Mutating a nanobody against TolA

A binding site built from a helix and a neighboring strand poses a mixed chemical problem. Nonpolar side chains lie close to charged ones and to backbone groups, and any polar group that a binder pulls away from water needs a new partner. Here a nanobody faces such a site on the cell envelope integrity protein TolA from an unclassified Mesorhizobium. Every structure and binding outcome described below is a computational prediction, with no measurement behind it.

The target sequence is: MHWLMVALSLAVSLVTSDYAAGAESASKQKAATYLSDKLVGCWNIPVSDEFVITRVHISLNRDGSLAAPPKILNPATEPQGKRFNDSAVRAITRCAPFTGLAAYLDSYQVWREITVNFDARVMSSSTQQK

The starting nanobody is: QVQLQESGGGLVQAGGSLRLSCTTSGFTLSDYDSSWFRQAPGEEREFVGAIDRLGFYTDYADSVKGRFTISRDNAKNTFYLQMNSLKTEDTAVYYCAASDGKLNWKEEDVDYWGQGTQVTVSS

The predicted pose of the binder on its target:
């Protein structure tokens, strides 16, 4: 590879760029983890024999408040599915503002407009007997 | 002894669908973020998508967004990649991956890798 001369220049630039990118990447992951942990605490999962996944688009201000009402991307037509849809919207409104996100402003472009999934099947296995 | 094993790969025509599974053992799946990567011949392995351990947050590469969906079934210790509207450029070896508390967009952040499964999309 003819990178030795270019690699020395690029290594100095890449080290500073990689450090900045690494900090933003870590902030993105912490924001996603914070949001997930927050939502699980606010979600009252409907009792049901069948689970409906609700996908919700959330718009957020820098302070973690809702910039717009949550939007269901896959609205159900059946009453059971609507119960799951409503439970997801209530979880988001109950938890807002997501004030902990203000610590992760480096990744604001990622979490300012975000789609979240409310999948009770994931949760039922995770919450089994403690 | 951690193990991740992909299945569901194969030959499919363009426009078709395929569902990959990653069966896990030796760890509690709900403690890990899950991801998919792929590698076409002569290319670097690239990020396809990820889902966090609680299933609320997903992220996808721009090239697959809207066509691919990651999901998980913790009762079966399995996570999935549903691939719809497949294109010939989706031909690759697909790898599942797990990371402790991280959503992975780079190979260096992955804790455990699967062996890979071939997906071939023909025109």
């Amino acid at each position: 590879m003819h990178w030795l001369m270019v690699a020395l220049s690029l290594a100095v630039s890449l080290v500073t760029s990689d450090y900045a990118a690494g900090a933003e990447s870590a902030s993105k992951q912490k924001a996603a983890t914070y949001l997930s942990d927050k939502l699980v605490g606010c979600w009252n999962i409907p009792v049901s024999d069948e689970f409906v996944i609700t996908r919700v688009h959330i718009s957020l201000n820098r302070d973690g408040s809702l910039a717009a009402p949550p939007k269901i991307l896959n609205p159900a037509t059946e009453p059971q599915g609507k119960r799951f849809n409503d439970s997801a919207v209530r979880a988001i409104t109950r938890c807002a503002p997501f004030t902990g996100l203000a610590a992760y402003l480096d990744s604001y472009q990622v979490w300012r407009e975000i789609t979240v999934n409310f999948d009770a099947r994931v949760m039922s296995s995770s919450t089994q007997q403690k | 002894q951690v193990q991740l094993q992909e299945s569901g790969g194969g030959l499919v025509q363009a426009g078709g669908s395929l569902r990959l599974s990653c069966t896990t053992s030796g760890f509690t799946l709900s403690d890990y973020d899950s991801s998919w990567f792929r590698q076409a011949p002569g290319e670097e392995r690239e990020f396809v998508g990820a889902i966090d351990r609680l299933g609320f947050y997903t992220d996808y590469a721009d090239s697959v967004k809207g066509r691919f969906t990651i999901s998980r079934d913790n009762a079966k210790n399995t996570f999935y990649l549903q691939m719809n509207s497949l294109k010939t450029e989706d031909t690759a070896v697909y790898y599942c991956a797990a990371s402790d508390g991280k959503l992975n967009w780079k190979e260096e952040d992955v804790d455990y890798w699967g062996q890979g499964t071939q997906v071939t999309v023909s025109s």

Residues are numbered sequentially along each chain, without an antibody numbering scheme. Each candidate is made from the best design so far, called the parent, and compared with it.

We begin with methionine in place of Phe56, in the nanobody's CDR2 loop. The phenylalanine nestles among target residues Ser36, Leu39, Val40, Trp43, Phe118 and Met123, and its backbone hydrogen-bonds to that of target Asn117. In the prediction, the methionine variant looks like a worse binder than the parent. It has no reliable pose, so its contacts are unknown, but a flexible chain probably fills this largely nonpolar pocket less well than a flat, rigid ring.

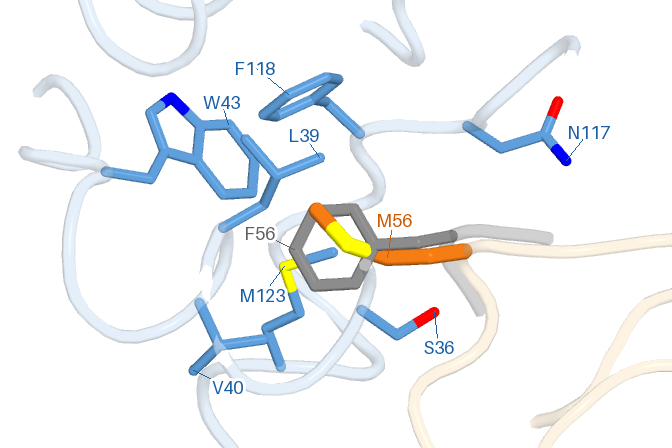
Methionine (orange) in place of Phe56 (gray), with target residues in blue, including Leu39, Val40, Trp43 and Phe118. These views use one predicted model apiece and draw its polar contacts as dashes; the text goes by what most predictions agree on, which may be fewer bonds.

The next candidate has asparagine in place of Asp59, a CDR2 residue that forms a salt bridge with target Lys28. In terms of predicted binding, this is a step backward from the parent. The variant's placement is uncertain. Asparagine keeps roughly the same shape without the charge, which suggests that the charge helps in this parent.

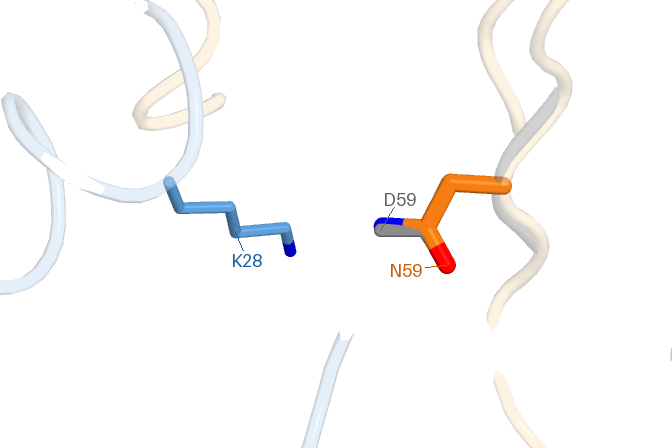
Asparagine in place of Asp59, overlaid on the parent's pose beside target Lys28.

Now consider tyrosine in place of Phe56, the ring that sits against target Leu39, Val40 and Trp43. The model indicates impaired binding to the target. No dependable arrangement emerges. Tyrosine adds only a hydroxyl, which may lack either room or a hydrogen-bond partner in the pocket.

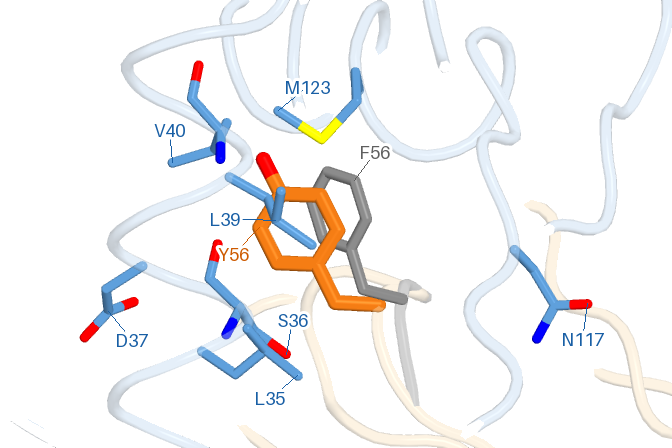
Tyrosine in place of Phe56, overlaid on the parent's pose near target Ser36, Leu39, Val40 and Met123.

Leucine in place of Gly55 adds a side chain where CDR2 only grazes target Asn117 and Val122. The leucine variant is predicted to be a worse binder than the parent, and its position on the target is unresolved. The loop may need glycine's small size or its unusual backbone freedom.

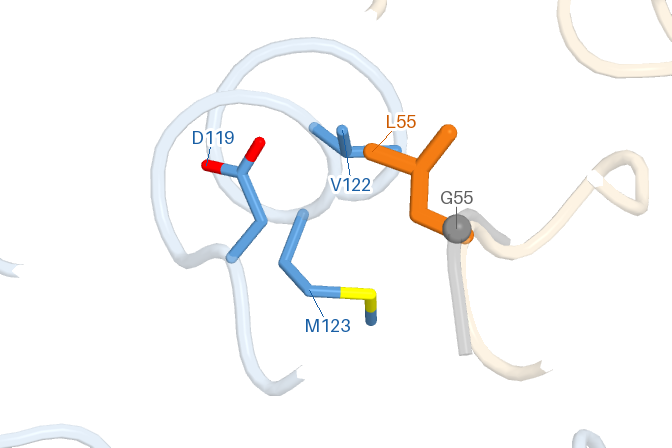
Leucine in place of Gly55, overlaid on the parent's pose near target Asp119, Val122 and Met123.

In CDR3, isoleucine in place of Leu103 alters a residue whose backbone hydrogen-bonds to target Gln29. For computed binding, the mutation is a loss relative to the parent. There is no trustworthy pose to inspect, but isoleucine branches closer to the backbone and might disturb the loop shape that presents this bond.

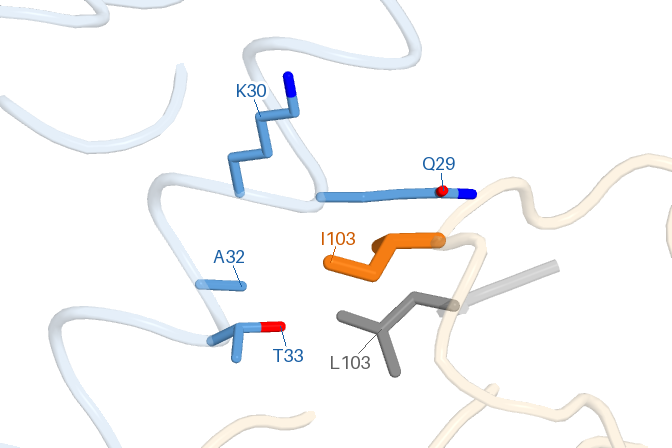
Isoleucine in place of Leu103, overlaid on the parent's pose near target Gln29, Lys30, Ala32 and Thr33.

Valine in place of Thr58 exchanges a hydroxyl for a methyl group at a CDR2 position in faint contact with target Asn117. The calculation points to weaker binding and leaves the pose in doubt. So slight a contact does not explain the result, though the hydroxyl could matter within the nanobody itself.

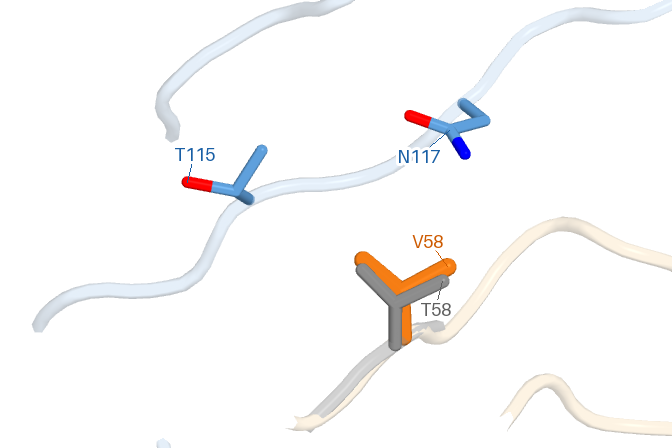
Valine in place of Thr58, with target Thr115 and Asn117.

Another candidate carries proline in place of Gly101, a CDR3 residue that brushes target Thr33. As modelled, the proline variant looks like a better binder than the parent. Proline makes the same marginal contact, while elsewhere binder Tyr57 comes to rest against target Lys28 and binder Asp59 loses its salt bridge to that lysine. Proline restricts backbone motion, so it may steady the loop in a useful shape. The mutation is carried forward into the new parent.

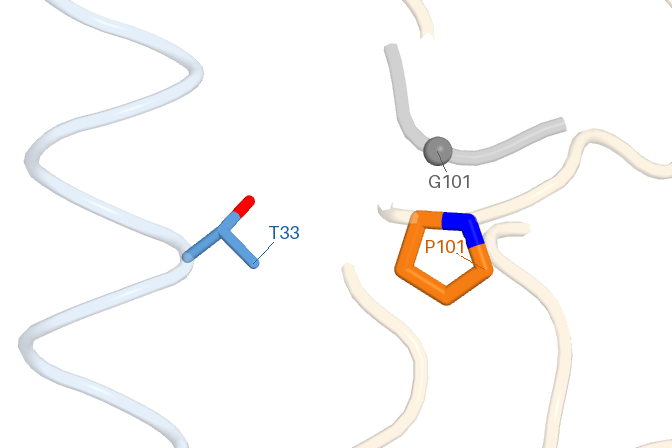
Proline in place of Gly101, with target Thr33.

With Pro101 present, tyrosine in place of Phe56 comes up again. The phenylalanine occupies the same pocket and still bonds through its backbone to target Asn117. In terms of expected binding, tyrosine is a step backward from this parent too. Its placement is again unreliable, and the change in CDR3 apparently does not make the pocket suit a hydroxyl.

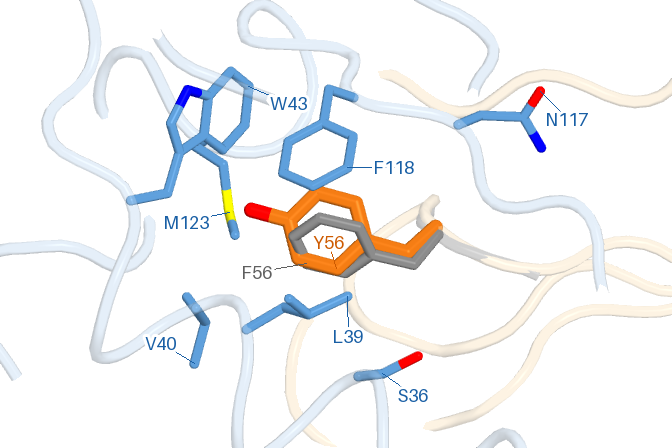
Tyrosine in place of Phe56, overlaid on the parent's pose among target Leu39, Val40, Trp43 and Phe118.

One position along, asparagine in place of Tyr57 removes a ring that lies against target Lys28, Ala32 and Ile114. The model reports severely impaired binding, with no settled pose. The tyrosine reaches both helix and strand, a span that a short polar side chain is unlikely to cover.

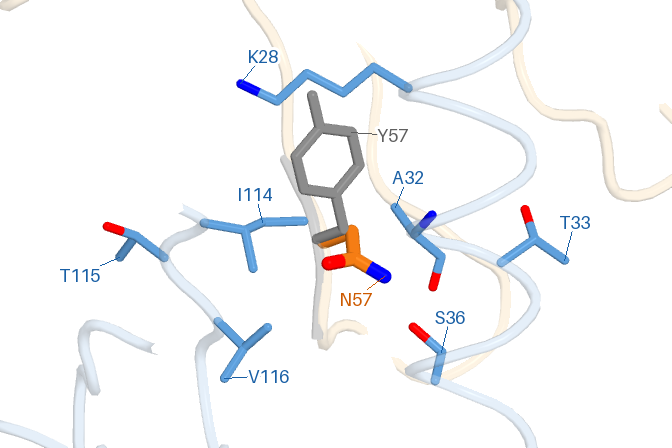
Asparagine in place of Tyr57, overlaid on the parent's pose near target Lys28, Ala32 and Ile114.

In CDR1, glutamine in place of Ser30 lengthens a side chain that just reaches target Ser126. The glutamine variant is predicted to bind neither better nor worse than the parent. It skims target Ser125 instead, as might be expected at a rim position that stays mostly in water. The parent keeps its serine.

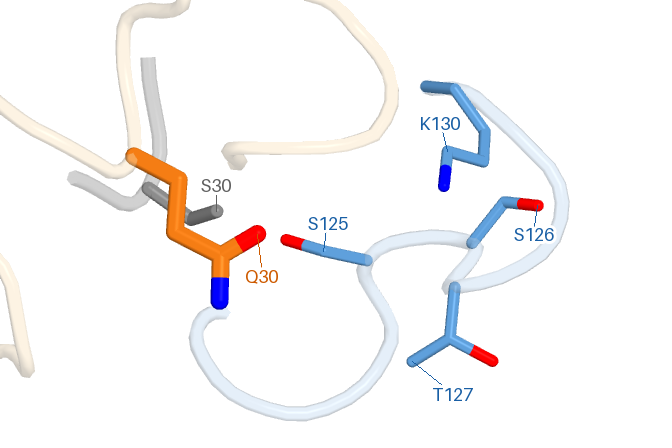
Glutamine in place of Ser30, with target Ser125, Ser126, Thr127 and Lys130.

Valine in place of Tyr57 puts a small nonpolar group where the ring meets target Lys28, Ala32 and Ile114. For predicted binding, this is a large step backward from the parent. The model cannot place the variant with confidence. Taken with the asparagine result, this suggests that the position needs the ring's reach and breadth, whether the smaller substitute is polar or not.

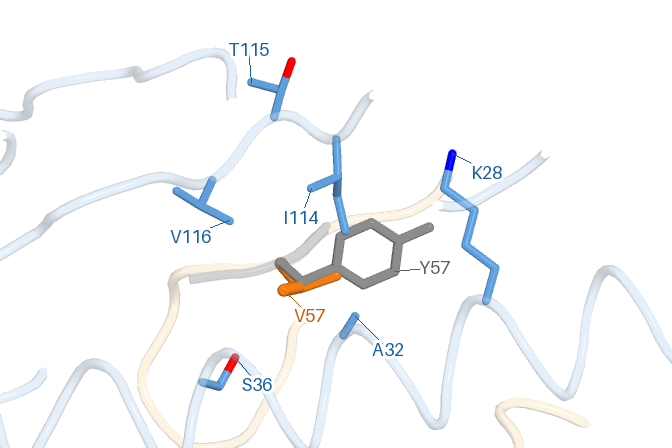
Valine in place of Tyr57, overlaid on the parent's pose near target Lys28, Ala32, Ile114 and Val116.

Serine in place of Arg53 changes the CDR2 residue that forms a salt bridge with target Asp37. The computed result is greatly impaired binding. No firm pose is available, but serine is short and neutral, so loss of the charge pair is a likely cause.

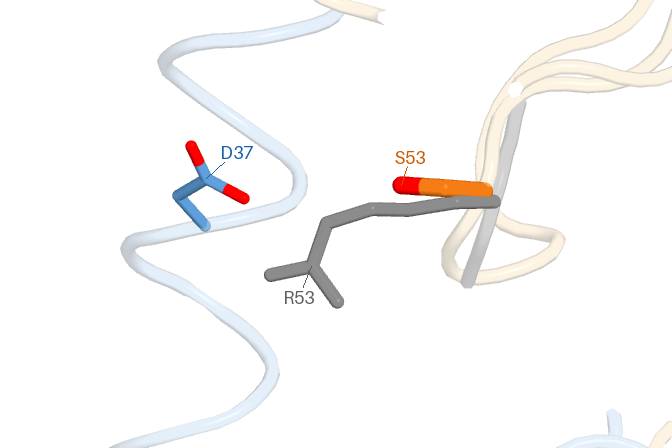
Serine in place of Arg53, overlaid on the parent's pose beside target Asp37.

Tyrosine in place of Arg53 swaps that same partner of target Asp37 for an aromatic side chain. In the model, the tyrosine variant looks like a worse binder than the parent, and its contacts cannot be assigned. Both substitutes offer a hydroxyl and neither matches arginine, which points toward a need for positive charge.

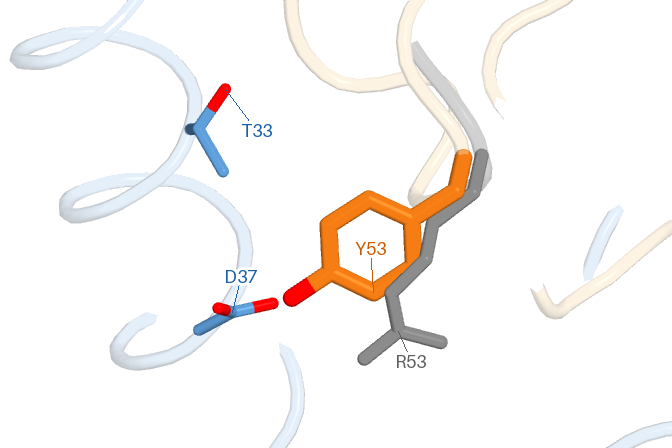
Tyrosine in place of Arg53, overlaid on the parent's pose near target Thr33 and Asp37.

Tyrosine in place of Leu54 enlarges a CDR2 side chain that leans on target Ser36 and Val40. In terms of predicted binding, this is a large improvement over the parent. The tyrosine keeps those contacts and extends to target Asp37 and Met123, although binder Phe56 gives up its own contact with Met123. The ring probably covers the helical surface more fully, with a polar tip that can tolerate water. This candidate, holding Tyr54 and Pro101, becomes the parent.

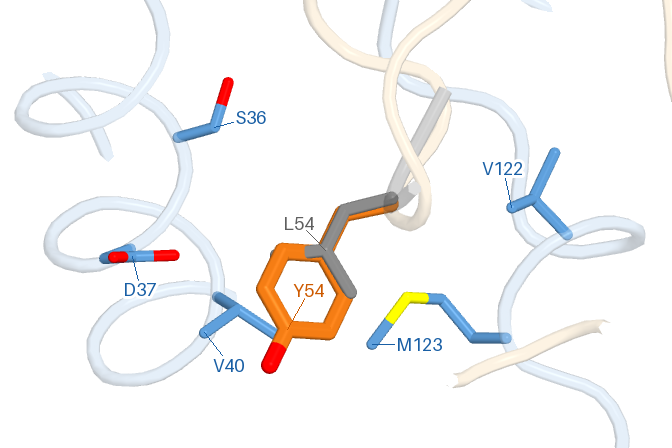
Tyrosine in place of Leu54, with target Ser36, Asp37, Val40, Val122 and Met123.

Nearby in CDR2, tyrosine in place of Asp52 replaces a residue that hydrogen-bonds to target Ser36. The prediction is for much weaker binding. The nanobody shifts, and the new ring makes only glancing contact with target Gln29 and Val122. Binder Tyr57 gains contact with target Val116, but target Asp37 loses both its salt bridge to Arg53 and its contact with Tyr54, and a backbone hydrogen bond from Phe56 to target Asn117 disappears. The ring seems too bulky for this spot and may push its neighbors out of position.

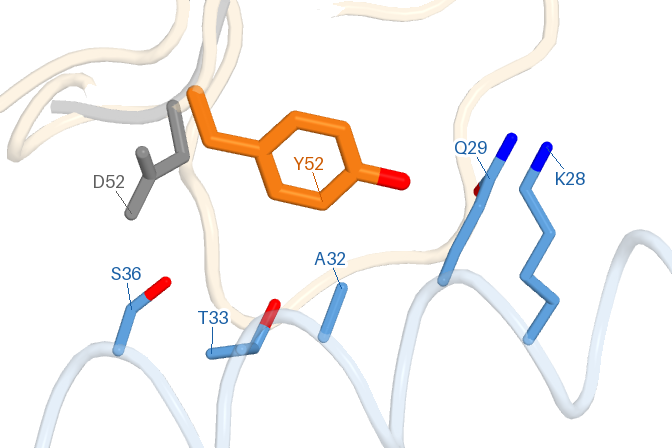
Tyrosine in place of Asp52, with target Lys28, Gln29, Ala32, Thr33 and Ser36.

Leucine in place of Trp105 shrinks a CDR3 residue that rests on target Gln29 and also bonds to it through the backbone. The leucine variant is computed to be a far worse binder than the parent. Both interactions survive, but the pose moves, restoring the salt bridge from binder Asp59 to target Lys28 and adding a backbone hydrogen bond from Pro101 to target Thr33. These contacts do not account for the decline. One possibility is that the large indole ring supports the shape of CDR3.

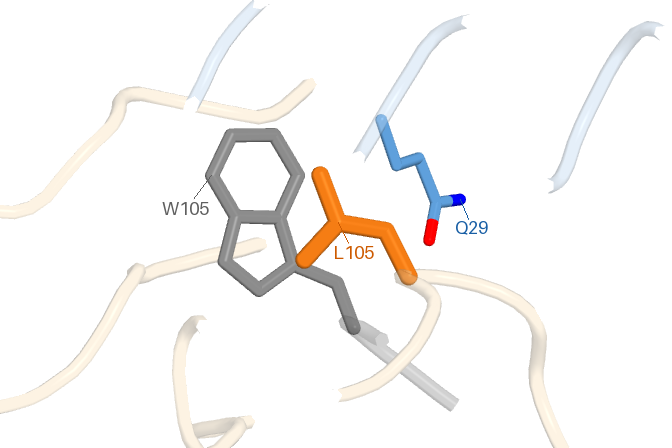
Leucine in place of Trp105, with target Gln29.

Glutamate in place of Asn104 brings a negative charge to a CDR3 position in light contact with target Ala26, Gln29 and Lys30. For modelled binding, the mutation is an improvement over the parent. The longer side chain now sits against Ala26. Attraction to nearby target lysines may also help, although no salt bridge is seen. The mutation is kept.

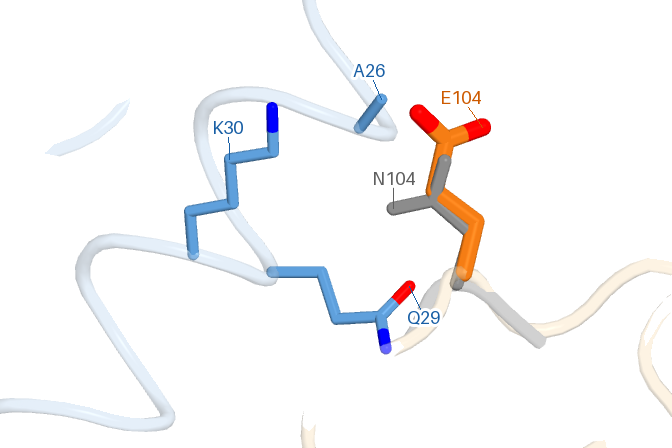
Glutamate in place of Asn104, with target Ala26, Gln29 and Lys30.

The best design overall combines tyrosine in place of Leu54, proline in place of Gly101 and glutamate in place of Asn104. It is predicted to bind far better than the starting nanobody, and its interface is modelled with confidence.

Its sequence is: QVQLQESGGGLVQAGGSLRLSCTTSGFTLSDYDSSWFRQAPGEEREFVGAIDRYGFYTDYADSVKGRFTISRDNAKNTFYLQMNSLKTEDTAVYYCAASDPKLEWKEEDVDYWGQGTQVTVSS

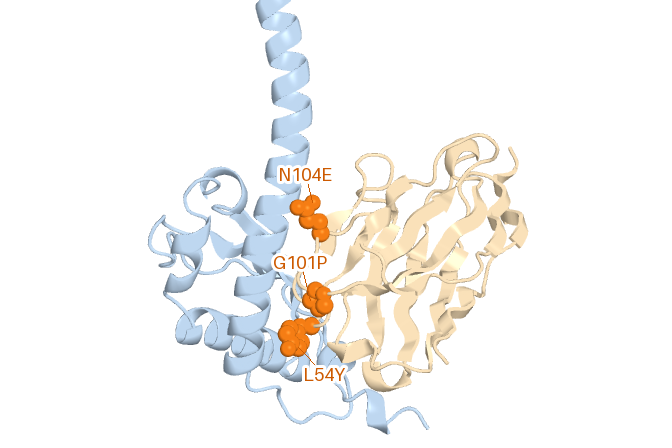
The whole final complex, with the target in pale blue, the nanobody in pale orange and the side chains that differ from the start as orange spheres.

For this target, the predictions favor an interface centered on aromatic rings in CDR2. Phenylalanine at 56 fills the pocket around target Leu39, Val40, Trp43 and Phe118 while its backbone pairs with target Asn117. Tyrosine at 54 covers the surface from target Ser36 to Met123, and tyrosine at 57 spans helix and strand. Beside the rings, the favored polar residues are a compact aspartate at 52 for target Ser36 and a positive arginine at 53 for target Asp37. The nanobody's framework adds contacts from Arg72 and Asn74 to target Val122, though no candidate tests them.

In CDR3, the predictions favor a rigid proline at 101, glutamate at 104 against target Ala26, and leucine at 103 and tryptophan at 105, whose backbones bond to target Gln29. Binder position 30 accepts either serine or glutamine, and the salt bridge from Asp59 appears dispensable once Pro101 is present, although removing that charge from the starting design is unfavorable. The changes that the predictions advise against are added bulk at 52 or 55, loss of charge at 53, a hydroxyl or flexible chain at 56, and smaller side chains at 57 or 105, along with the seemingly mild swaps to valine at 58 and isoleucine at 103.